Researcher: A histidine sits on a strand just past an acidic loop in our target, the Clan AA aspartic protease from Salinibacter ruber.

The target sequence is: MTIRHVTASGHVQIQIVVEDSNEGTHDVQALLDTGFNGALALPAQRIAALGLKRRGQVTAVLASGEERNVPTYRATVRVGRTRHSAVVAEAGESLVGMRLLWGFDLGIQCIDGGKVDLDRLS

The starting minibinder is: ETVVEAALRAANEAKGNLPDTLAGIKIYRFNHPKEGQLVVARVYYKDKNGKVIRQFSVVLQAYKDKDGKIQYRAIDVTEVKRRPKQ

Modeller: Every structure and outcome here is computed, so each verdict on binding is a prediction from a modelled interface.

Researcher: Should S57Y, on the binder's third strand, be avoided?

Modeller: Yes, predicted binding drops. A small hydroxyl side chain becomes a bulky ring, but neither design docks reliably, so no contact explains the drop. The start remains the running best.

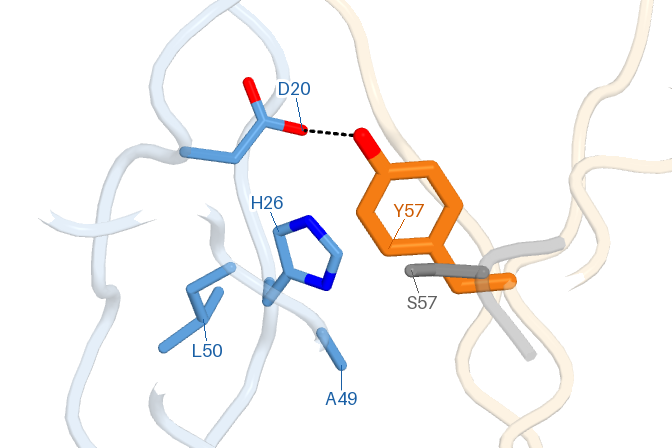
S57Y near target D20, H26, A49 and L50, with the old side chain gray, the new one orange and target residues blue. Each close-up shows one of several predicted models, with close polar atoms joined by dashes; some don't hold up in repeat predictions, and the text doesn't count them.

Researcher: Does binding survive T78N with V80S intact?

Modeller: No, it is predicted to weaken. Both mutations remove nonpolar surface, on the fourth strand and the following loop. The placement stays uncertain, and neither can be blamed separately.

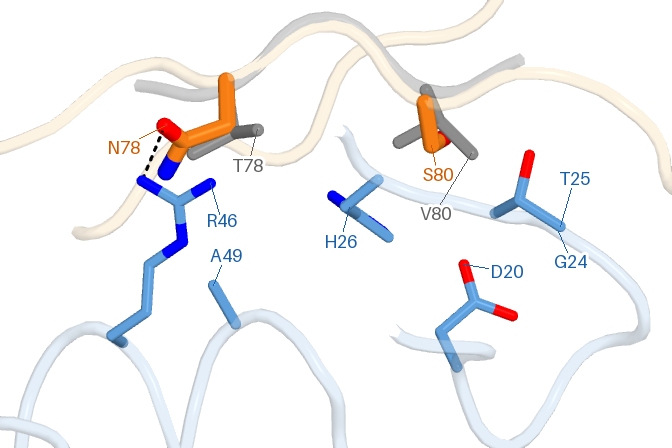
T78N and V80S near target G24, H26, R46 and A49.

Researcher: With T21K in the first strand, would the complex be more or less stable?

Modeller: About equally stable in the prediction. The added positive charge brings no settled pose, and we keep the start.

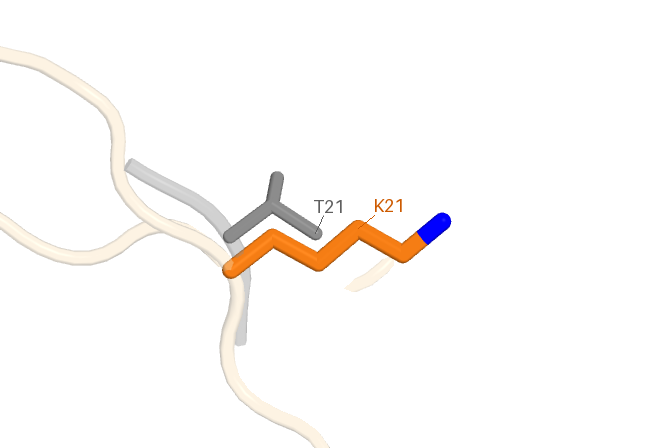
T21K, with no target residue close enough to draw.

Researcher: Would V40W be considered affinity-maturing?

Modeller: No, it erodes predicted affinity. Tryptophan adds considerable bulk to the second strand, but without dependable docking I can't identify a clash.

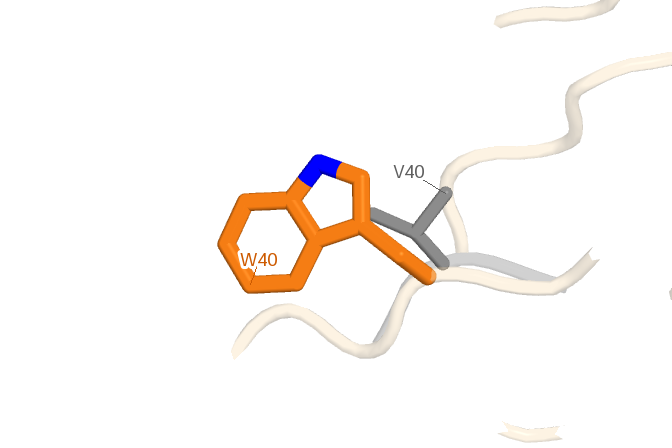
V40W, with the old binder laid onto the new pose and no target residue in range.

Researcher: Where does Y28L with R82G stand relative to the running best?

Modeller: Behind it in predicted binding. The first strand loses a ring and the tail loop trades a charge for flexibility. Neither design has contacts firm enough to say which matters.

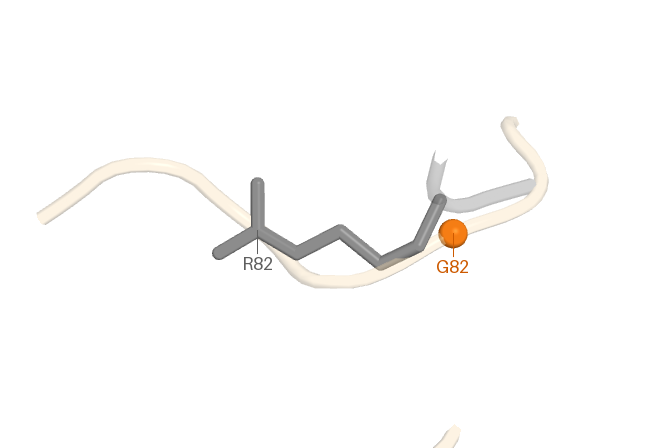
R82G, with the old binder laid onto the new pose and no target residue in range.

Researcher: Is V52I with V80L likely to strengthen binding?

Modeller: No, the prediction is weaker binding. Both loop residues grow slightly and stay hydrophobic, while the binder's position remains unresolved.

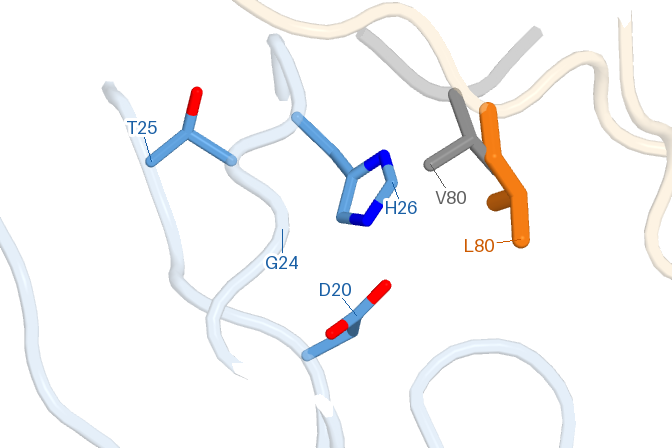
V80L near target D20, G24, T25 and H26.

Researcher: Should F30V be avoided?

Modeller: Yes, modelled binding drops. Removing this first-strand ring could cost either fold stability or interface surface, and the uncertain poses can't distinguish them.

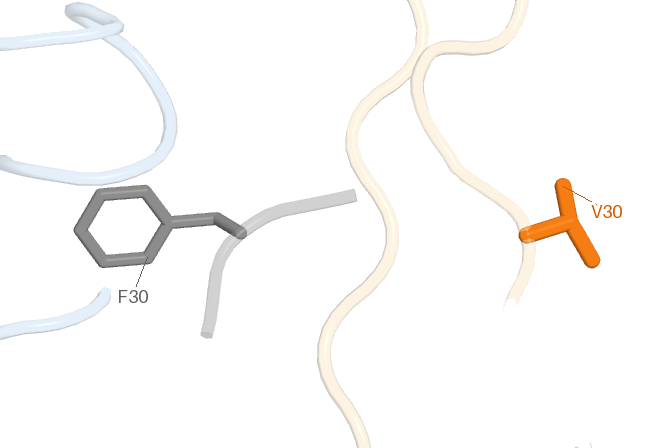
F30V, with the old binder laid onto the new pose and no target residue in range.

Researcher: Does binding survive H32D with K34S intact?

Modeller: Yes, and it is predicted to improve. The binder now docks convincingly. In the loop after its first strand, S34 hydrogen-bonds to target E90. Binder D32 also lies near E90, which should be repulsive, so the contacts only partly explain the gain. The pair becomes the running best, with neither mutation tested alone.

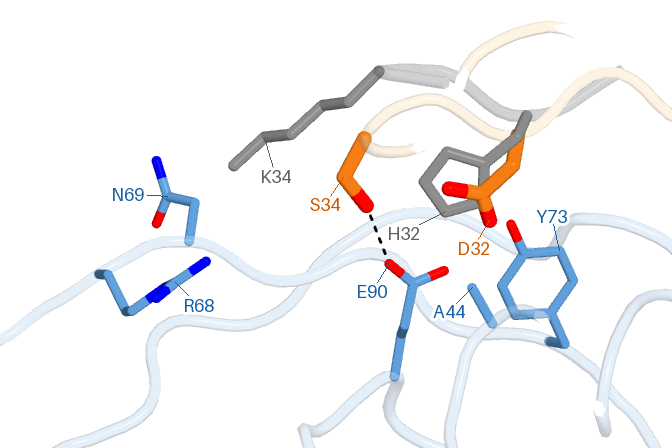
H32D and K34S near target R68, Y73 and E90.

Researcher: With K15Y and V80F, would the complex be more or less stable?

Modeller: Much less stable, by prediction. K15, in the binder's helix, has no lasting contact with the target, whereas V80 rests against target G24 and H26. After the mutations, the docking becomes unreliable. The larger ring may not fit here, though the tyrosine could also be responsible.

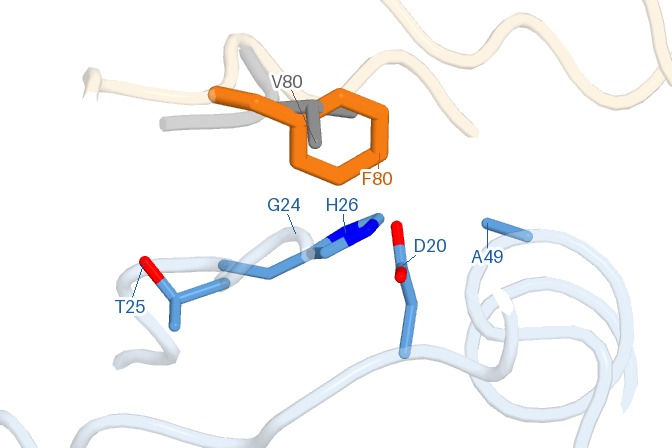
V80F laid onto the earlier design's pose, near target G24, T25 and H26.

Researcher: Would V80F with R82P be considered affinity-maturing?

Modeller: No, predicted affinity falls sharply. Binder R82 only grazes target E23 and T25, while V80 has the firmer contact, and the pose again dissolves. Both designs that lose it share F80, which suggests the ring is poorly accommodated in this binder.

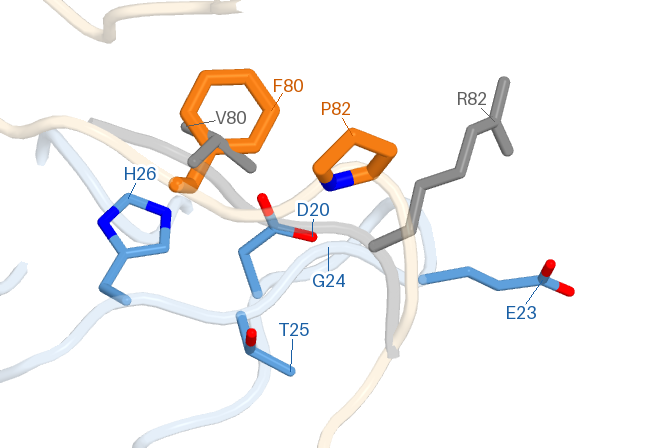
V80F and R82P laid onto the earlier design's pose, near target E23, G24, T25 and H26.

Researcher: Where does Y45F with R82P stand relative to the running best?

Modeller: Ahead in predicted binding, so both are kept. Binder position 45, on the second strand, makes no consistent target contact with either ring, and P82 brushes target E23 and T25 as arginine does. Binder S34 even loses its bond to target E90, and binder F30 leaves target G51. The contacts don't explain the gain, though proline may stiffen the tail.

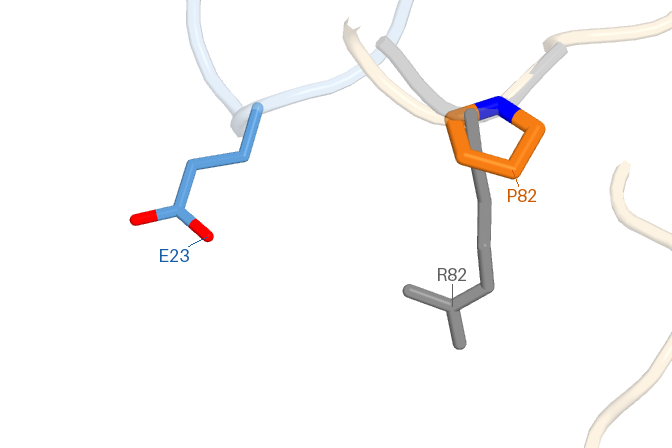
R82P near target E23.

Researcher: Is P82G with P84K likely to strengthen binding?

Modeller: No, it is expected to weaken it greatly. Binder P84 lies against target R78, and P82 skims target E23 and T25. Without them there is no trustworthy pose. Losing both prolines may loosen the tail, and lysine could be repelled by that arginine.

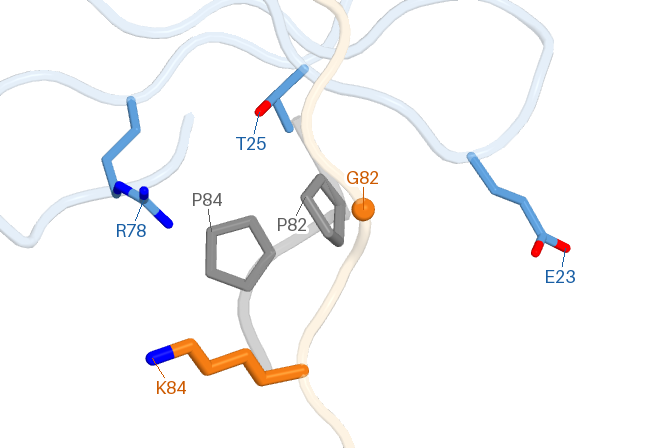
P82G and P84K laid onto the earlier design's pose, near target E23, T25 and R78.

Researcher: Should I75S be avoided?

Modeller: Yes, predicted binding drops steeply. On the fourth strand, I75 leans against Q45 of the target's helix, and with serine the binder no longer settles. Serine is probably too small and polar to cover the glutamine's carbon chain.

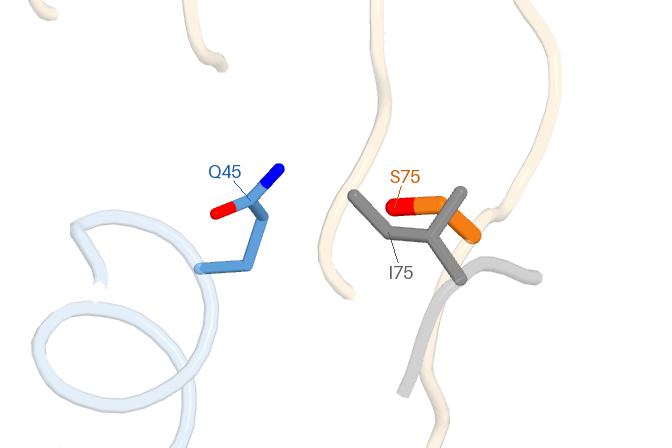
I75S near target Q45.

Researcher: Does binding survive T78E intact?

Modeller: No, it weakens greatly in the model. Binder T78 touches target H26 and hydrogen-bonds to target R46. Glutamate might seem a natural partner for that arginine, yet no clear pose remains. A long, charged side chain may be costly to bury here, with target D27 nearby.

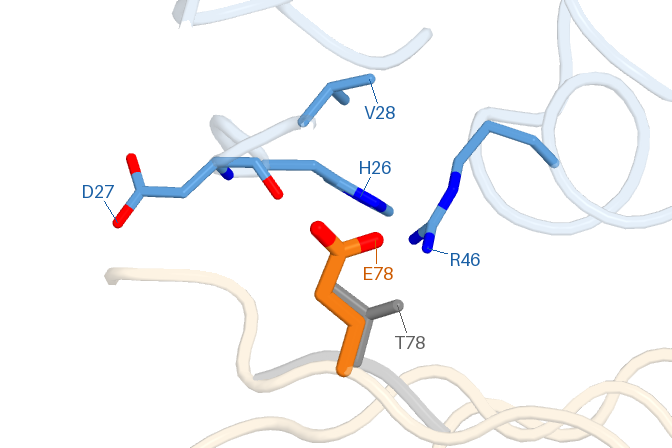
T78E laid onto the earlier design's pose, near target H26, D27, V28 and R46.

Researcher: With E35L and T78I, would the complex be more or less stable?

Modeller: More stable as modelled, and both carry forward. Binder E35, in a loop, hardly reaches target A44, whereas leucine sits against it. I78 gives up the hydrogen bond but nestles among target H26, R46, A49 and L50. Both spots seem to suit nonpolar side chains, though the credit can't be divided.

The neighbours shift too. Binder R42 bonds to the backbone of target A49, binder S57 meets that alanine, and the backbone of binder E79 bonds to target H26. Meanwhile, binder V80 leaves H26, and binder K81 loses its backbone bond to target T25.

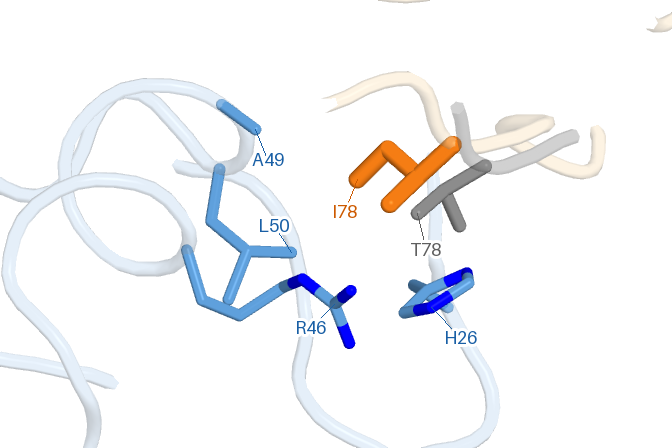
T78I near target H26, R46, A49 and L50.

Researcher: Would V80F alone now be considered affinity-maturing?

Modeller: Yes, it raises predicted affinity and is kept. Valine touches only target G24, while the ring spreads over target D20, E23, T25 and L50. Binder Q55 also comes against E23. The earlier designs with F80 carry other mutations and lack L35 and I78, so the ring's value appears to depend on its surroundings. The rearranged interface may have made room for it.

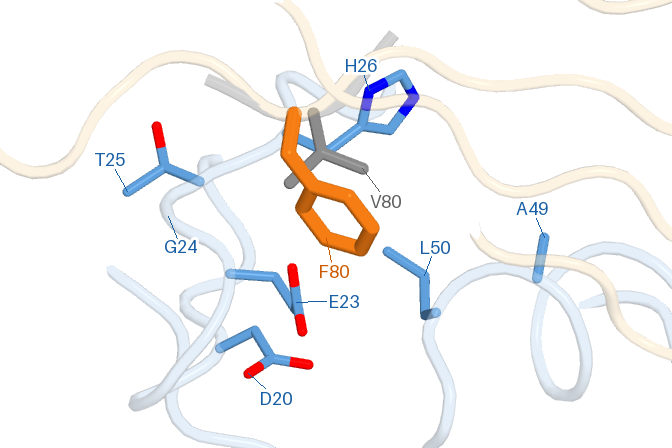
V80F near target D20, E23, G24, T25 and L50.

Researcher: Where does Q55V stand relative to the running best?

Modeller: Ahead in the prediction, and it takes over. On the third strand, Q55 touches target E23 and hydrogen-bonds to its backbone. Valine keeps the touch without the bond. Binder F80 moves from target D20 and L50 toward S21 and G24, and binder R83 gains a bond to the backbone of target E19. The compact, strand-favoring valine may let the tail seat better.

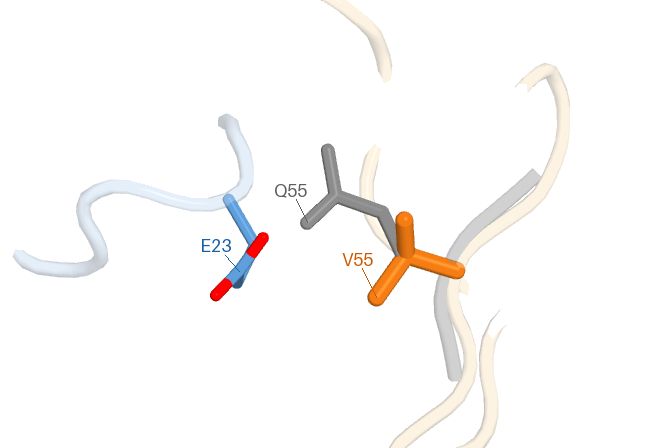
Q55V near target E23.

Researcher: Is D67S with I75L likely to strengthen binding?

Modeller: No, it is predicted to be neutral, so neither is kept. Binder loop position 67 has no regular target contact either way, and leucine covers target Q45 as isoleucine does. Binder D76 gains contact with target R46, while binder R42 loses its bond to target A49. Set beside I75S, this suggests position 75 needs hydrophobic bulk more than an exact shape.

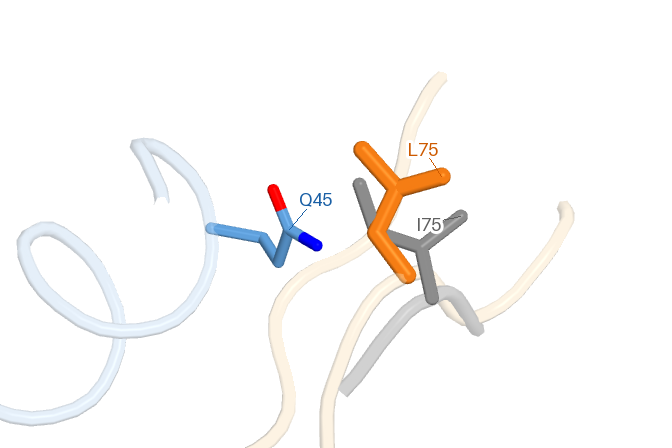
I75L near target Q45.

Researcher: Should F80V with P82R be avoided?

Modeller: Yes, computed binding drops sharply. Binder F80 covers target S21, E23 and G24, but valine reaches only H26. P82 has no persistent contact, and arginine merely grazes E23. Binder Y44 and V55 come away from E23, and binder R83 loses its bond to the backbone of target E19. New salt bridges, from binder R42 to target D20 and from R83 to E19, apparently can't replace that close fit.

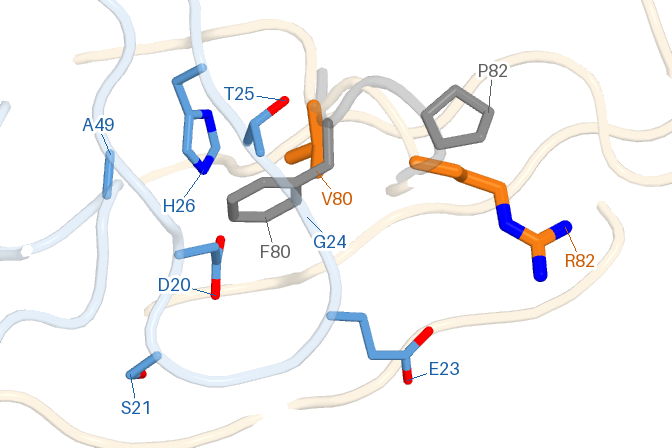
F80V and P82R near target S21, E23, G24 and H26.

Researcher: Which design is best overall?

Modeller: The one carrying H32D, K34S, E35L, Y45F, Q55V, T78I, V80F and R82P. It has a confidently modelled interface and far better predicted binding than the start.

Its sequence is: ETVVEAALRAANEAKGNLPDTLAGIKIYRFNDPSLGQLVVARVYFKDKNGKVIRVFSVVLQAYKDKDGKIQYRAIDVIEFKPRPKQ

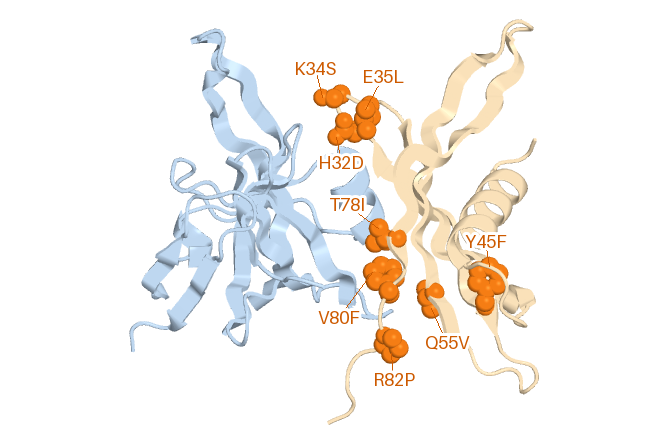
The final complex, with the target pale blue, the binder pale orange and side chains that differ from the start as orange spheres.

Researcher: What does this target want from a binder?

Modeller: The predictions favor nonpolar cover for its helix. Binder L35 meets target A44, binder F30, V40 and V59 meet A48, and isoleucine or leucine at binder 75 covers Q45. Binder I78 fills the space between that helix and target H26. Polar contacts accompany this packing: binder R42 and S57 bond to the backbone of target A49, binder D76 pairs with target R46, and binder K81 with target D27.

At the target's acidic loop, they favor a close fit, with an aromatic ring at binder 80 once L35 and I78 are present, valine at 55, and Y44 against target E23. Proline at binder 82 accompanies this arrangement, and binder R83 bonds to the loop's backbone.

They disfavor serine at binder 75, glutamate at 78, and replacing both tail prolines together. Above all, they favor keeping the packing intact over trading it for salt bridges to the target's acidic loop.